Interviewer: What chemical problem does this site pose?

Designer: It mixes grease with charge. The target is a CC_3452 family protein from Sphingomonadales, and its exposed strand places F40, L41, V42 and I46 among the basic residues R39, R43 and R48. Acidic E44 and E73 sit close by, as does basic R72. A binder has to cover the hydrophobic side chains while matching charges of both signs.

Interviewer: Here are the sequences, with each chain numbered sequentially as shown.
Target: MEESFMLRAATLSLAFVAAPTFAQSYYHAEPEVQPAQARFLVRENIWRCDSRACQSARTAARPAIVCQTLVREVGRLRSFSVEGRAFAAEELESCNMRARQN
Starting antibody Fv, heavy and light chains: VH: QVQLVQSGAEVKKPGASVKVSCRASGYTFTKSVISWVRQAPGQGLEWMGWIVPKTGVPDYSQKLQGRVTMTTDTSTNTVYMELRTLQSDDTAVYYCARIYIKYDGDDYSLAVDVWGQGTTVTVSS VL: DVVMTQSPLSLPVTLGQPASISCRSSQSVVRISGNIYLNWFQQGPGQSPRRLIYKASTRASGVPDRFSGSGSGTDFTLKISRVEAEDVGVYYCMQIASVPVTFGGGTKVEIK

Modelled complex:
Amino acid sequence: MEESFMLRAATLSLAFVAAPTFAQSYYHAEPEVQPAQARFLVRENIWRCDSRACQSARTAARPAIVCQTLVREVGRLRSFSVEGRAFAAEELESCNMRARQN
Amino acid sequence: QVQLVQSGAEVKKPGASVKVSCRASGYTFTKSVISWVRQAPGQGLEWMGWIVPKTGVPDYSQKLQGRVTMTTDTSTNTVYMELRTLQSDDTAVYYCARIYIKYDGDDYSLAVDVWGQGTTVTVSS
Amino acid sequence: DVVMTQSPLSLPVTLGQPASISCRSSQSVVRISGNIYLNWFQQGPGQSPRRLIYKASTRASGVPDRFSGSGSGTDFTLKISRVEAEDVGVYYCMQIASVPVTFGGGTKVEIK
Repeated sequence: MEESFMLRAATLSLAFVAAPTFAQSYYHAEPEVQPAQARFLVRENIWRCDSRACQSARTAARPAIVCQTLVREVGRLRSFSVEGRAFAAEELESCNMRARQN
Repeated sequence: QVQLVQSGAEVKKPGASVKVSCRASGYTFTKSVISWVRQAPGQGLEWMGWIVPKTGVPDYSQKLQGRVTMTTDTSTNTVYMELRTLQSDDTAVYYCARIYIKYDGDDYSLAVDVWGQGTTVTVSS
Repeated sequence: DVVMTQSPLSLPVTLGQPASISCRSSQSVVRISGNIYLNWFQQGPGQSPRRLIYKASTRASGVPDRFSGSGSGTDFTLKISRVEAEDVGVYYCMQIASVPVTFGGGTKVEIK
């Protein structure tokens, strides 16, 4: 469902509601382990996840903080993007260092 | 002390709208999420949705989507819930409640910790 | 949606005796972090709910130690070691692990 471009092609047909899918998908994350819940609150972010990826709308916190609070709840991420711009390897590793557990 | 103070009781006819206010005090208004929960007479609690005061962004229960609007006014630390197209089964006590979010070091918790006093809305012909 | 099932629905108790309330969720309310998002509330007659327990077992400030919570995963229990007159009311469990937030149907505790 949430595989990057291939899914975006599918959701293009949904874009008929024109503008705002963008607001709902401001953050895109790919957890290493599938989250236990499909839809959940972390801080001020509501995350919506399928078997591959999670998305959330923009909130007031800085993107680094959003990433860090997410990994505390769902574990390490393979990727984290802000409006389609992926964290560089160093940013992602800095975020993932906040993940607990194993 | 943390308080949520709601507006007074309302009597409405079917088809009307109601707007309930919830004024927060005793904490940093933008550091929490405000939820709305209703309770029909003799019934349990039903989540209606919540709003993030810092951004003004709401999320609504699917049942009420399209009939409910939640807004904030950070200058007065107030959240509003408006329910439109009222029917008799919307008769209930409406509560606002704070969702407390704690991020202390590695500790994270998420709990509803403070409830408003409730606002009775009666919908009758 | 996560369905929260409480039992019993009604619990008449003699003063000074223990009470035990069960809450079961249709899905886990524990995140991969290990954090548990199960809350308990008490609602006295004509009153708004008040917090008792969060994180399944942590008592809220001002809640007497006769209240305790336990459980993990999908099965949770609230216990009152010795019921007092002020403990009457309806007790609700609530999960906030998943959206939408959902409540149990309530357990009415009353003195017999």

Designer: One caution: both the complexes and the binding outcomes here are computed from models, not measured. Each trial is compared with the parent, the best design so far.

Interviewer: The first trial combines heavy-chain V52S and T55Y with light-chain I32K. V52 rests on target E44, T55 on T59, and I32 on V33 and V74. Does the variant retain less affinity than the parent?

Designer: Yes, it is predicted to retain less, so the parent stands. S52 only grazes E44, while Y55 still meets T59. K32 keeps V74 but loses V33, though its backbone gains a hydrogen bond to N102. Shrinking a hydrophobic contact at 52 may contribute, but the three substitutions can't be separated.

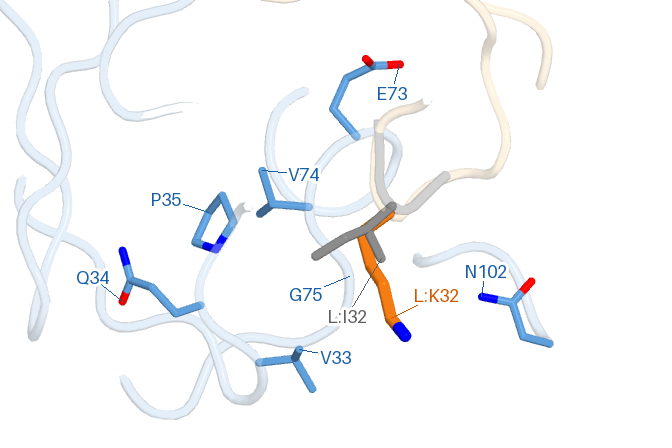
Light-chain I32K near target V33, E73, V74 and N102, with the old side chain gray, the new one orange and the target blue. Each close-up shows one of several predicted models, with close polar atoms joined by dashes; a bond that most other predictions lack is treated as absent in the text.

Interviewer: Next come heavy-chain Y103K and Y108I with light-chain N35G. Y103 lies against R43 and T69. Y108 contacts E73 and hydrogen-bonds to the backbone of R43, and N35 hydrogen-bonds to E73. Is this favourable or unfavourable?

Designer: Unfavourable, by prediction; the parent is unchanged. K103 brings a positive charge near positive R43, I108 keeps only a hydrophobic contact with R43, and G35 touches nothing steadily. Like-charge repulsion and lost hydrogen bonds are plausible causes.

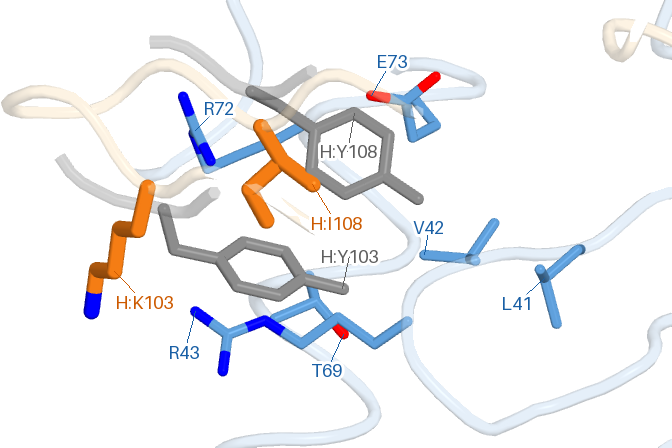
Heavy-chain Y103K and Y108I near target R43, T69, R72 and E73.

Interviewer: This trial pairs heavy-chain T55I and D107Y with light-chain R31E. T55 touches T59 and D107 just grazes R100. R31 does much more: it packs against F40 and E73, forms a salt bridge with E73 and hydrogen-bonds to the backbone of L41. What is the expected outcome?

Designer: Probably much diminished binding, so nothing is carried forward. The model gives no reliable placement for the new side chains, so there are no contacts to interpret. Still, R31E puts a negative charge where a positive one was paired with E73, which is a reasonable suspect.

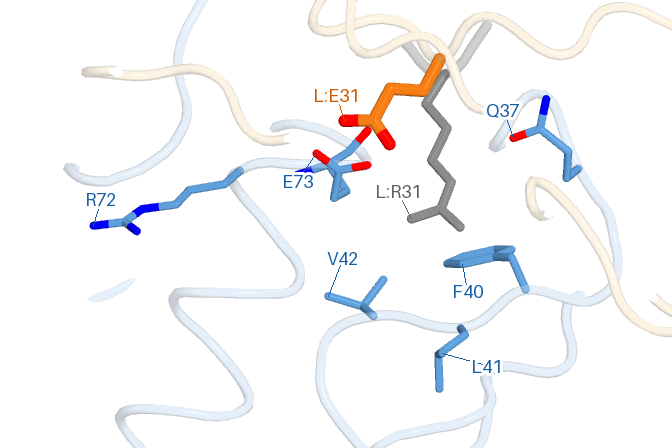
Light-chain R31E laid onto the earlier design's pose, near target F40, L41 and E73.

Interviewer: Now two light-chain substitutions, I32R and V99A. I32 packs against V33 and V74. V99 pairs backbone to backbone with R39 and covers R39 and F40. I'm worried this might wreck binding. Should I be?

Designer: No, binding is predicted to improve, and both substitutions enter the parent. R32 now lies along E73, V74 and G75. A99 keeps its pairing with R39 but gives up F40. Heavy-chain V33 and Y103 also pick up E44. A positive side chain beside acidic E73 may help, though the trial doesn't show which substitution matters.

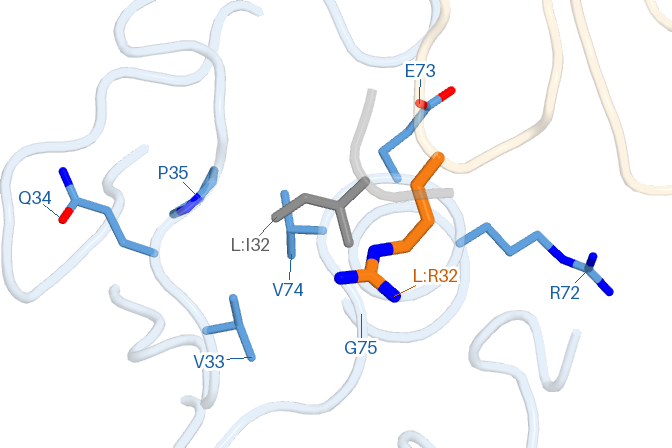
Light-chain I32R near target V33, E73, V74 and G75.

Interviewer: Heavy-chain D59P and I99V are next. D59 forms salt bridges with R39 and R48 and packs against I46, while I99 packs against L41. Should I prioritize this pair when choosing which binders to make?

Designer: No, deprioritize it; binding is predicted to fall, and the parent stays. P59 has no steady contact, V99 just skims L41, and the whole pose shifts. Proline carries no charge to answer the two arginines, which probably hurts.

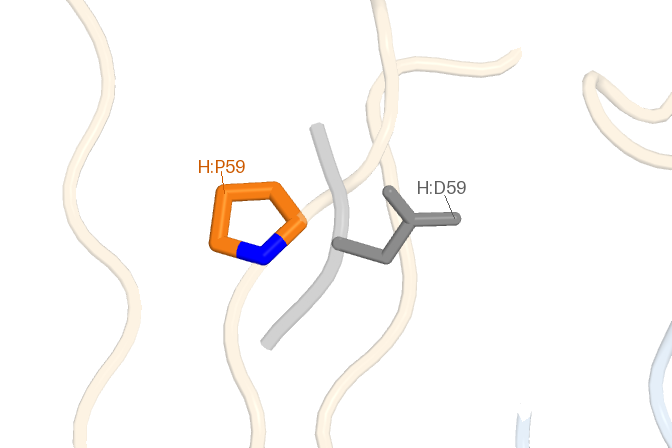
Heavy-chain D59P, with the old binder laid onto the new pose and no target residue close enough to be drawn.

Interviewer: Heavy-chain K54R and Y103E come together. K54 only brushes A60. In the current parent, Y103 packs against R43 and hydrogen-bonds to E44. Does this cost us anything in binding?

Designer: No, the model predicts a gain, and both substitutions are carried forward. R54 forms a salt bridge with E44 and rests on A60, while E103 forms one with R43. Two new pairings of opposite charge are a likely reason, but the trial can't divide the credit.

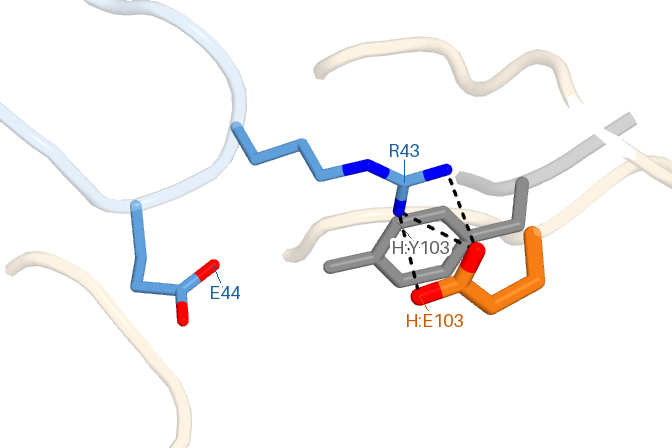
Heavy-chain Y103E near target R43 and E44.

Interviewer: This trial has heavy-chain A111E with light-chain V29L and A97T. A111 and V29 have no steady contact, and A97 grazes Q37 and F40. Does the variant retain less affinity than the parent?

Designer: No, it is predicted to retain about the same, so the parent is kept. E111 and L29 still touch nothing steadily, and T97 settles against Q37. With so little changed at the interface, a flat result is unsurprising.

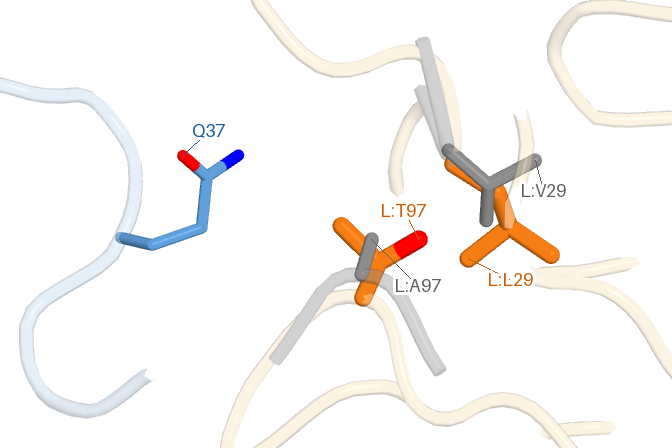
Light-chain V29L and A97T near target Q37.

Interviewer: Heavy-chain W50M and R54M join light-chain Y37H. W50 covers F40, L41 and I46, R54 has its salt bridge with E44 and its contact with A60, and Y37 hydrogen-bonds to E73. Favourable or unfavourable?

Designer: Neither; it looks neutral in the prediction, and the parent remains. M50 keeps L41 and I46 but loses F40. M54 merely brushes A60, and H37 has no steady contact. Methionine is hydrophobic enough to preserve much of the contact at 50, but the lost polar contacts leave the flat result only partly explained.

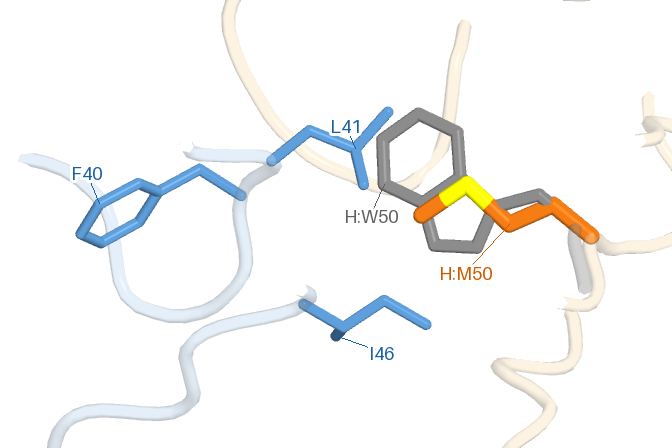
Heavy-chain W50M near target F40, L41 and I46.

Interviewer: Now heavy-chain T55M and E103Q with light-chain R31K. T55 grazes R58, and E103 holds its salt bridge with R43. R31 still has F40, E73 and the backbone of L41. What is the expected outcome?

Designer: Probably diminished binding, leaving the parent in place. M55 reaches T59, and Q103 hydrogen-bonds to R43 without the charge. K31 keeps F40 and the salt bridge with E73 but loses the hydrogen bond to L41. Weaker polar pairing at 103 and 31 could explain the drop.

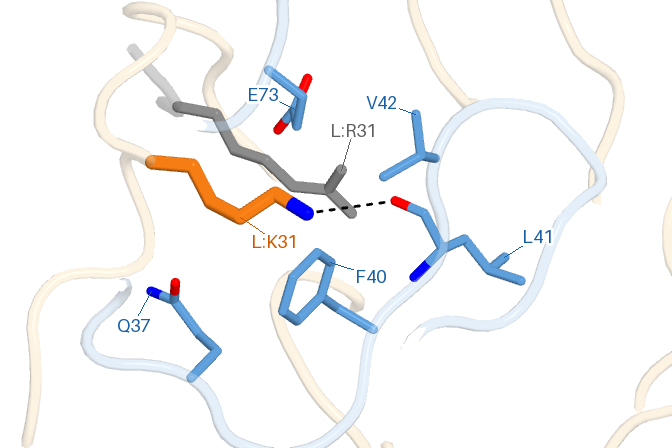
Light-chain R31K near target F40, L41 and E73.

Interviewer: Heavy-chain D107T is paired with light-chain A56V. D107 now forms a salt bridge with R100, and A56 has no steady contact. I'm worried this might wreck binding. Should I be?

Designer: No, the prediction leaves binding about where it was, and the parent doesn't change. T107 barely reaches R72, and V56 remains without a steady contact. The salt bridge with R100 may therefore be worth little, or small gains elsewhere, such as heavy-chain L110 against R43, may offset its loss.

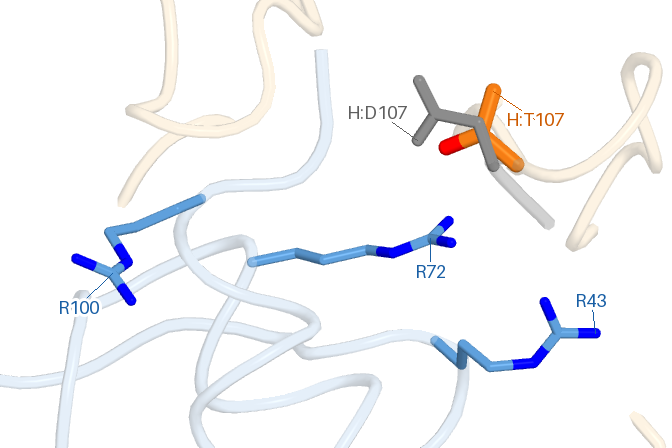
Heavy-chain D107T near target R43, R72 and R100.

Interviewer: Two light-chain substitutions follow, I96M and A97T. I96 has no steady contact, and A97 grazes Q37 and F40. Should I prioritize them?

Designer: No particular reason to; predicted binding is unchanged, and so is the parent. M96 stays out of contact while T97 rests on Q37. Several hydrogen bonds elsewhere disappear, including light-chain Y37 to E73, as heavy-chain Y108 gains T69 and L110 gains R43. Those changes may roughly cancel.

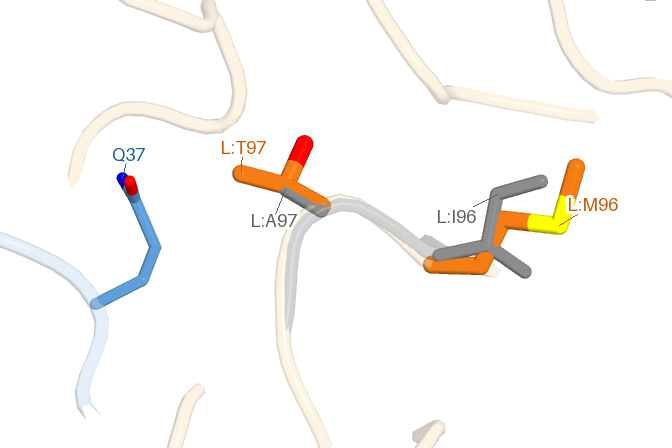
Light-chain I96M and A97T near target Q37.

Interviewer: Heavy-chain E103Y and light-chain R32I restore the starting residues at both positions. E103 pairs with R43, and R32 packs against V74. Does this cost us anything?

Designer: Yes, binding is predicted to be lost, so E103 and R32 stay in the parent. Y103 spreads over R43, T69 and R72 and hydrogen-bonds to R72, while I32 covers V33 and V74. Those contacts apparently don't make up for the charges given away, though the loss can't be assigned to one position.

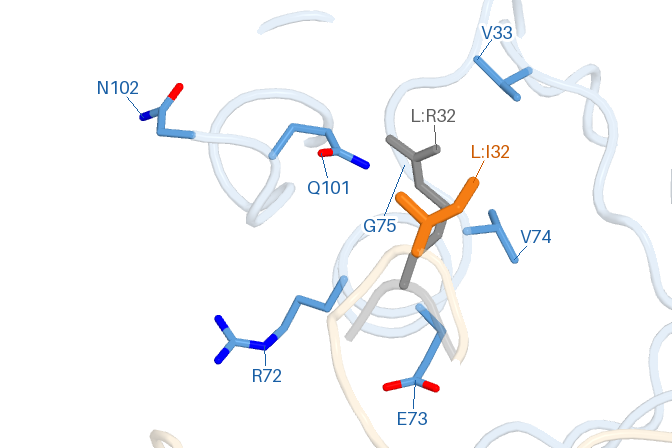
Light-chain R32I near target V33, E73, V74 and G75.

Interviewer: Heavy-chain S32Y and T55A accompany light-chain S98T. S32 skims E44, T55 skims R58, and S98 packs against Q37. Does the variant retain less affinity than the parent?

Designer: No, it is expected to retain about the same, and the parent stands. Y32 loses its slight contact, and A55 only grazes A57 and R58. T98 keeps Q37 and adds a hydrogen bond to the backbone of R39. The heavy-chain sites were marginal contacts already, which fits a neutral result.

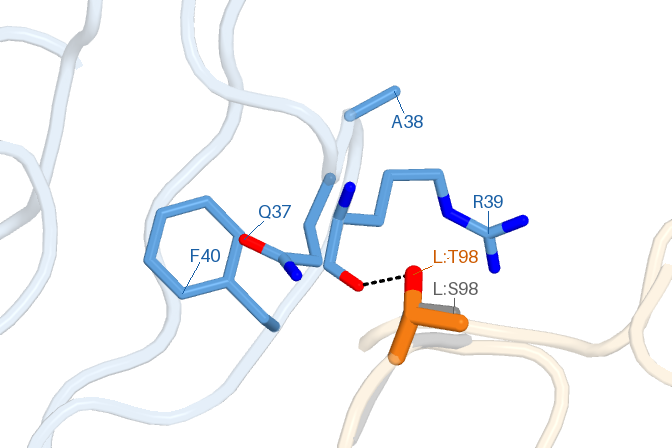
Light-chain S98T near target Q37, R39 and F40.

Interviewer: Heavy-chain D59R and Y108H are next. D59 bridges R39 and R48 and touches I46. Y108 packs against V42 and R43, with hydrogen bonds to E73 and the backbone of R43. Favourable or unfavourable?

Designer: Strongly unfavourable, by prediction; neither is kept. R59 retains only I46, H108 barely meets R43 and E73, and the pose moves. Replacing a negative charge with a positive one beside two arginines is a likely contributor, along with the lost tyrosine contacts.

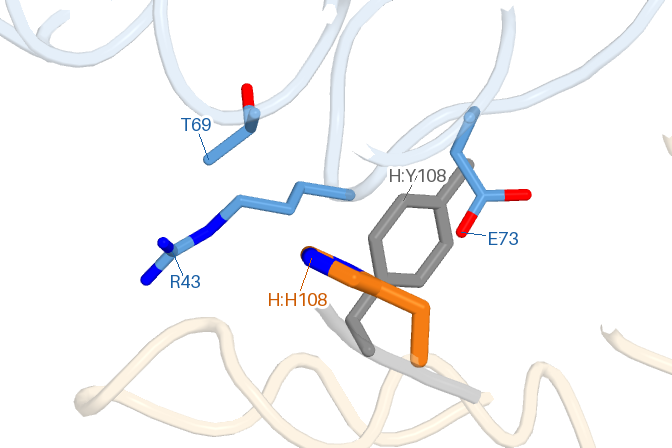
Heavy-chain Y108H, with the old binder laid onto the new pose, near target R43, T69 and E73.

Interviewer: Heavy-chain D59K comes with light-chain R32W. D59 has the same contacts as before, and R32 rests on V74. What is the expected outcome?

Designer: Probably diminished binding, so the parent holds. W32 gains a broad surface, from E73, V74 and G75 to A99, R100 and Q101. K59, however, sits near R39 with the same charge, and the pose shifts. Losing the acid at 59 may outweigh the tryptophan's added contact.

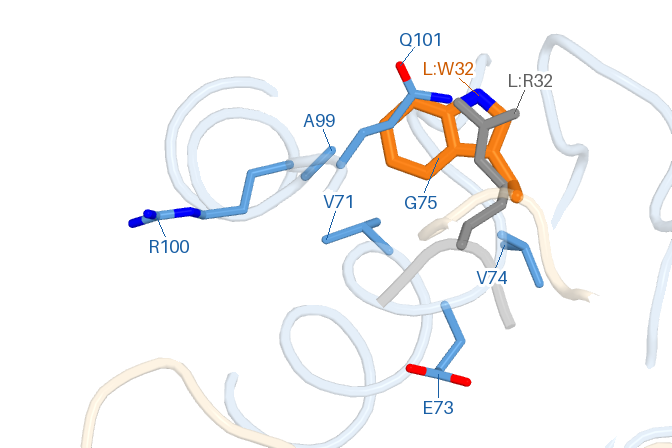
Light-chain R32W near target E73, V74, G75, A99, R100 and Q101.

Interviewer: Here heavy-chain Y108W joins light-chain A99I. Y108 still has its packing and both hydrogen bonds. A99 pairs with the backbone of R39 and packs against that residue. I'm worried this might wreck binding. Should I be?

Designer: Yes, binding is predicted to worsen, and the parent is retained. W108 covers V42, T69, R72 and E73 but loses both hydrogen bonds. I99 keeps the R39 pairing and adds F40. Extra hydrophobic surface doesn't seem to repay the lost polar contacts.

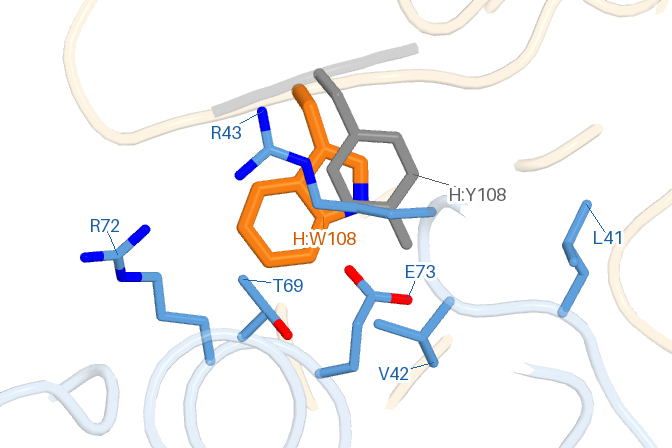
Heavy-chain Y108W near target V42, R43, T69, R72 and E73.

Interviewer: This trial combines heavy-chain D107T with light-chain V30L and A97T. D107 pairs with R100, V30 has no steady contact, and A97 grazes Q37 and F40. Should I prioritize it?

Designer: Yes, prioritize it; predicted binding rises, and all three substitutions join the parent. T107 skims R43 and R72, L30 skims Q37, and T97 packs against Q37. Light-chain R32 also gains a hydrogen bond to the backbone of V71. D107T and A97T each appear in earlier neutral trials, so V30L or the combination may matter, but these contacts don't settle it.

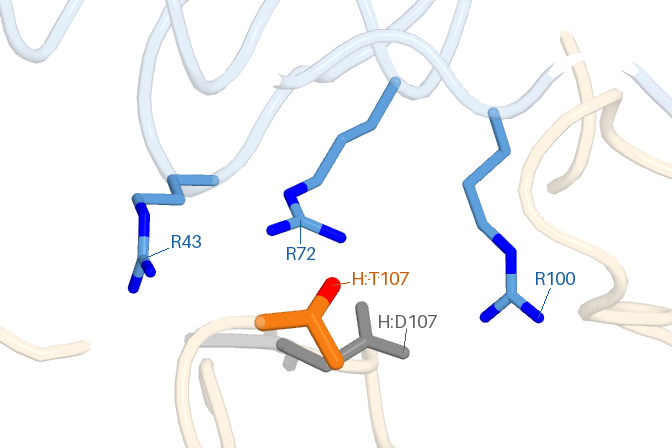
Heavy-chain D107T near target R43, R72 and R100.

Interviewer: So which design finishes as the overall best?

Designer: That last one, predicted to bind far better than the start. It carries heavy-chain K54R, Y103E and D107T, and light-chain V30L, I32R, A97T and V99A.
Final design, heavy and light chains: VH: QVQLVQSGAEVKKPGASVKVSCRASGYTFTKSVISWVRQAPGQGLEWMGWIVPRTGVPDYSQKLQGRVTMTTDTSTNTVYMELRTLQSDDTAVYYCARIYIKEDGDTYSLAVDVWGQGTTVTVSS VL: DVVMTQSPLSLPVTLGQPASISCRSSQSVLRRSGNIYLNWFQQGPGQSPRRLIYKASTRASGVPDRFSGSGSGTDFTLKISRVEAEDVGVYYCMQITSAPVTFGGGTKVEIK

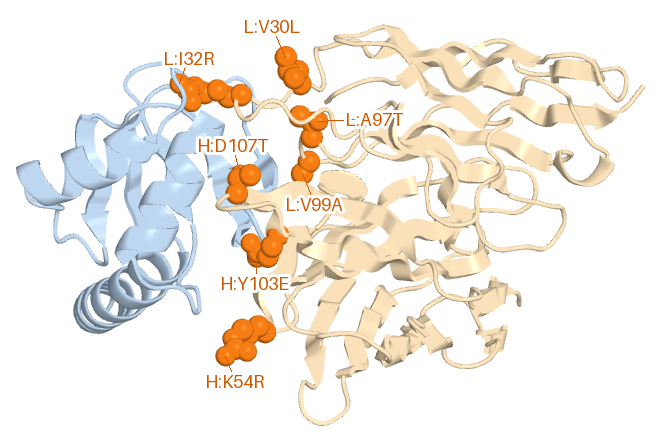
The whole final complex, with the target pale blue, the binder pale orange and the side chains that differ from the start shown as orange spheres.

Interviewer: What does this target want from a binder?

Designer: The predictions favor charge matching around a hydrophobic center. Heavy-chain W50, I99 and L110 cover L41, with W50 also reaching I46. Methionine at 50 appears tolerable in its one trial.

Heavy-chain 59 wants an acid facing R39 and R48: proline, arginine and lysine all appear in losing trials. Position 103 favors glutamate opposite R43, with lysine, glutamine and a return to tyrosine all in weaker company. Tyrosine suits 108, where it combines packing with a hydrogen bond to E73; isoleucine, histidine and tryptophan all accompany losses.

On the light chain, R31 looks valuable for F40, E73 and the backbone of L41. Glutamate there comes with a large loss and lysine with a plain one. Arginine is also the best choice seen at 32, near E73. Small residues serve at 97 to 99, against Q37 and R39.

Avoid positive charge near R39 and R43, and negative charge near E73. Don't count on added bulk to replace a lost charge pair or hydrogen bond. Nearly all of this comes from substitutions made together, so each position's own share remains uncertain.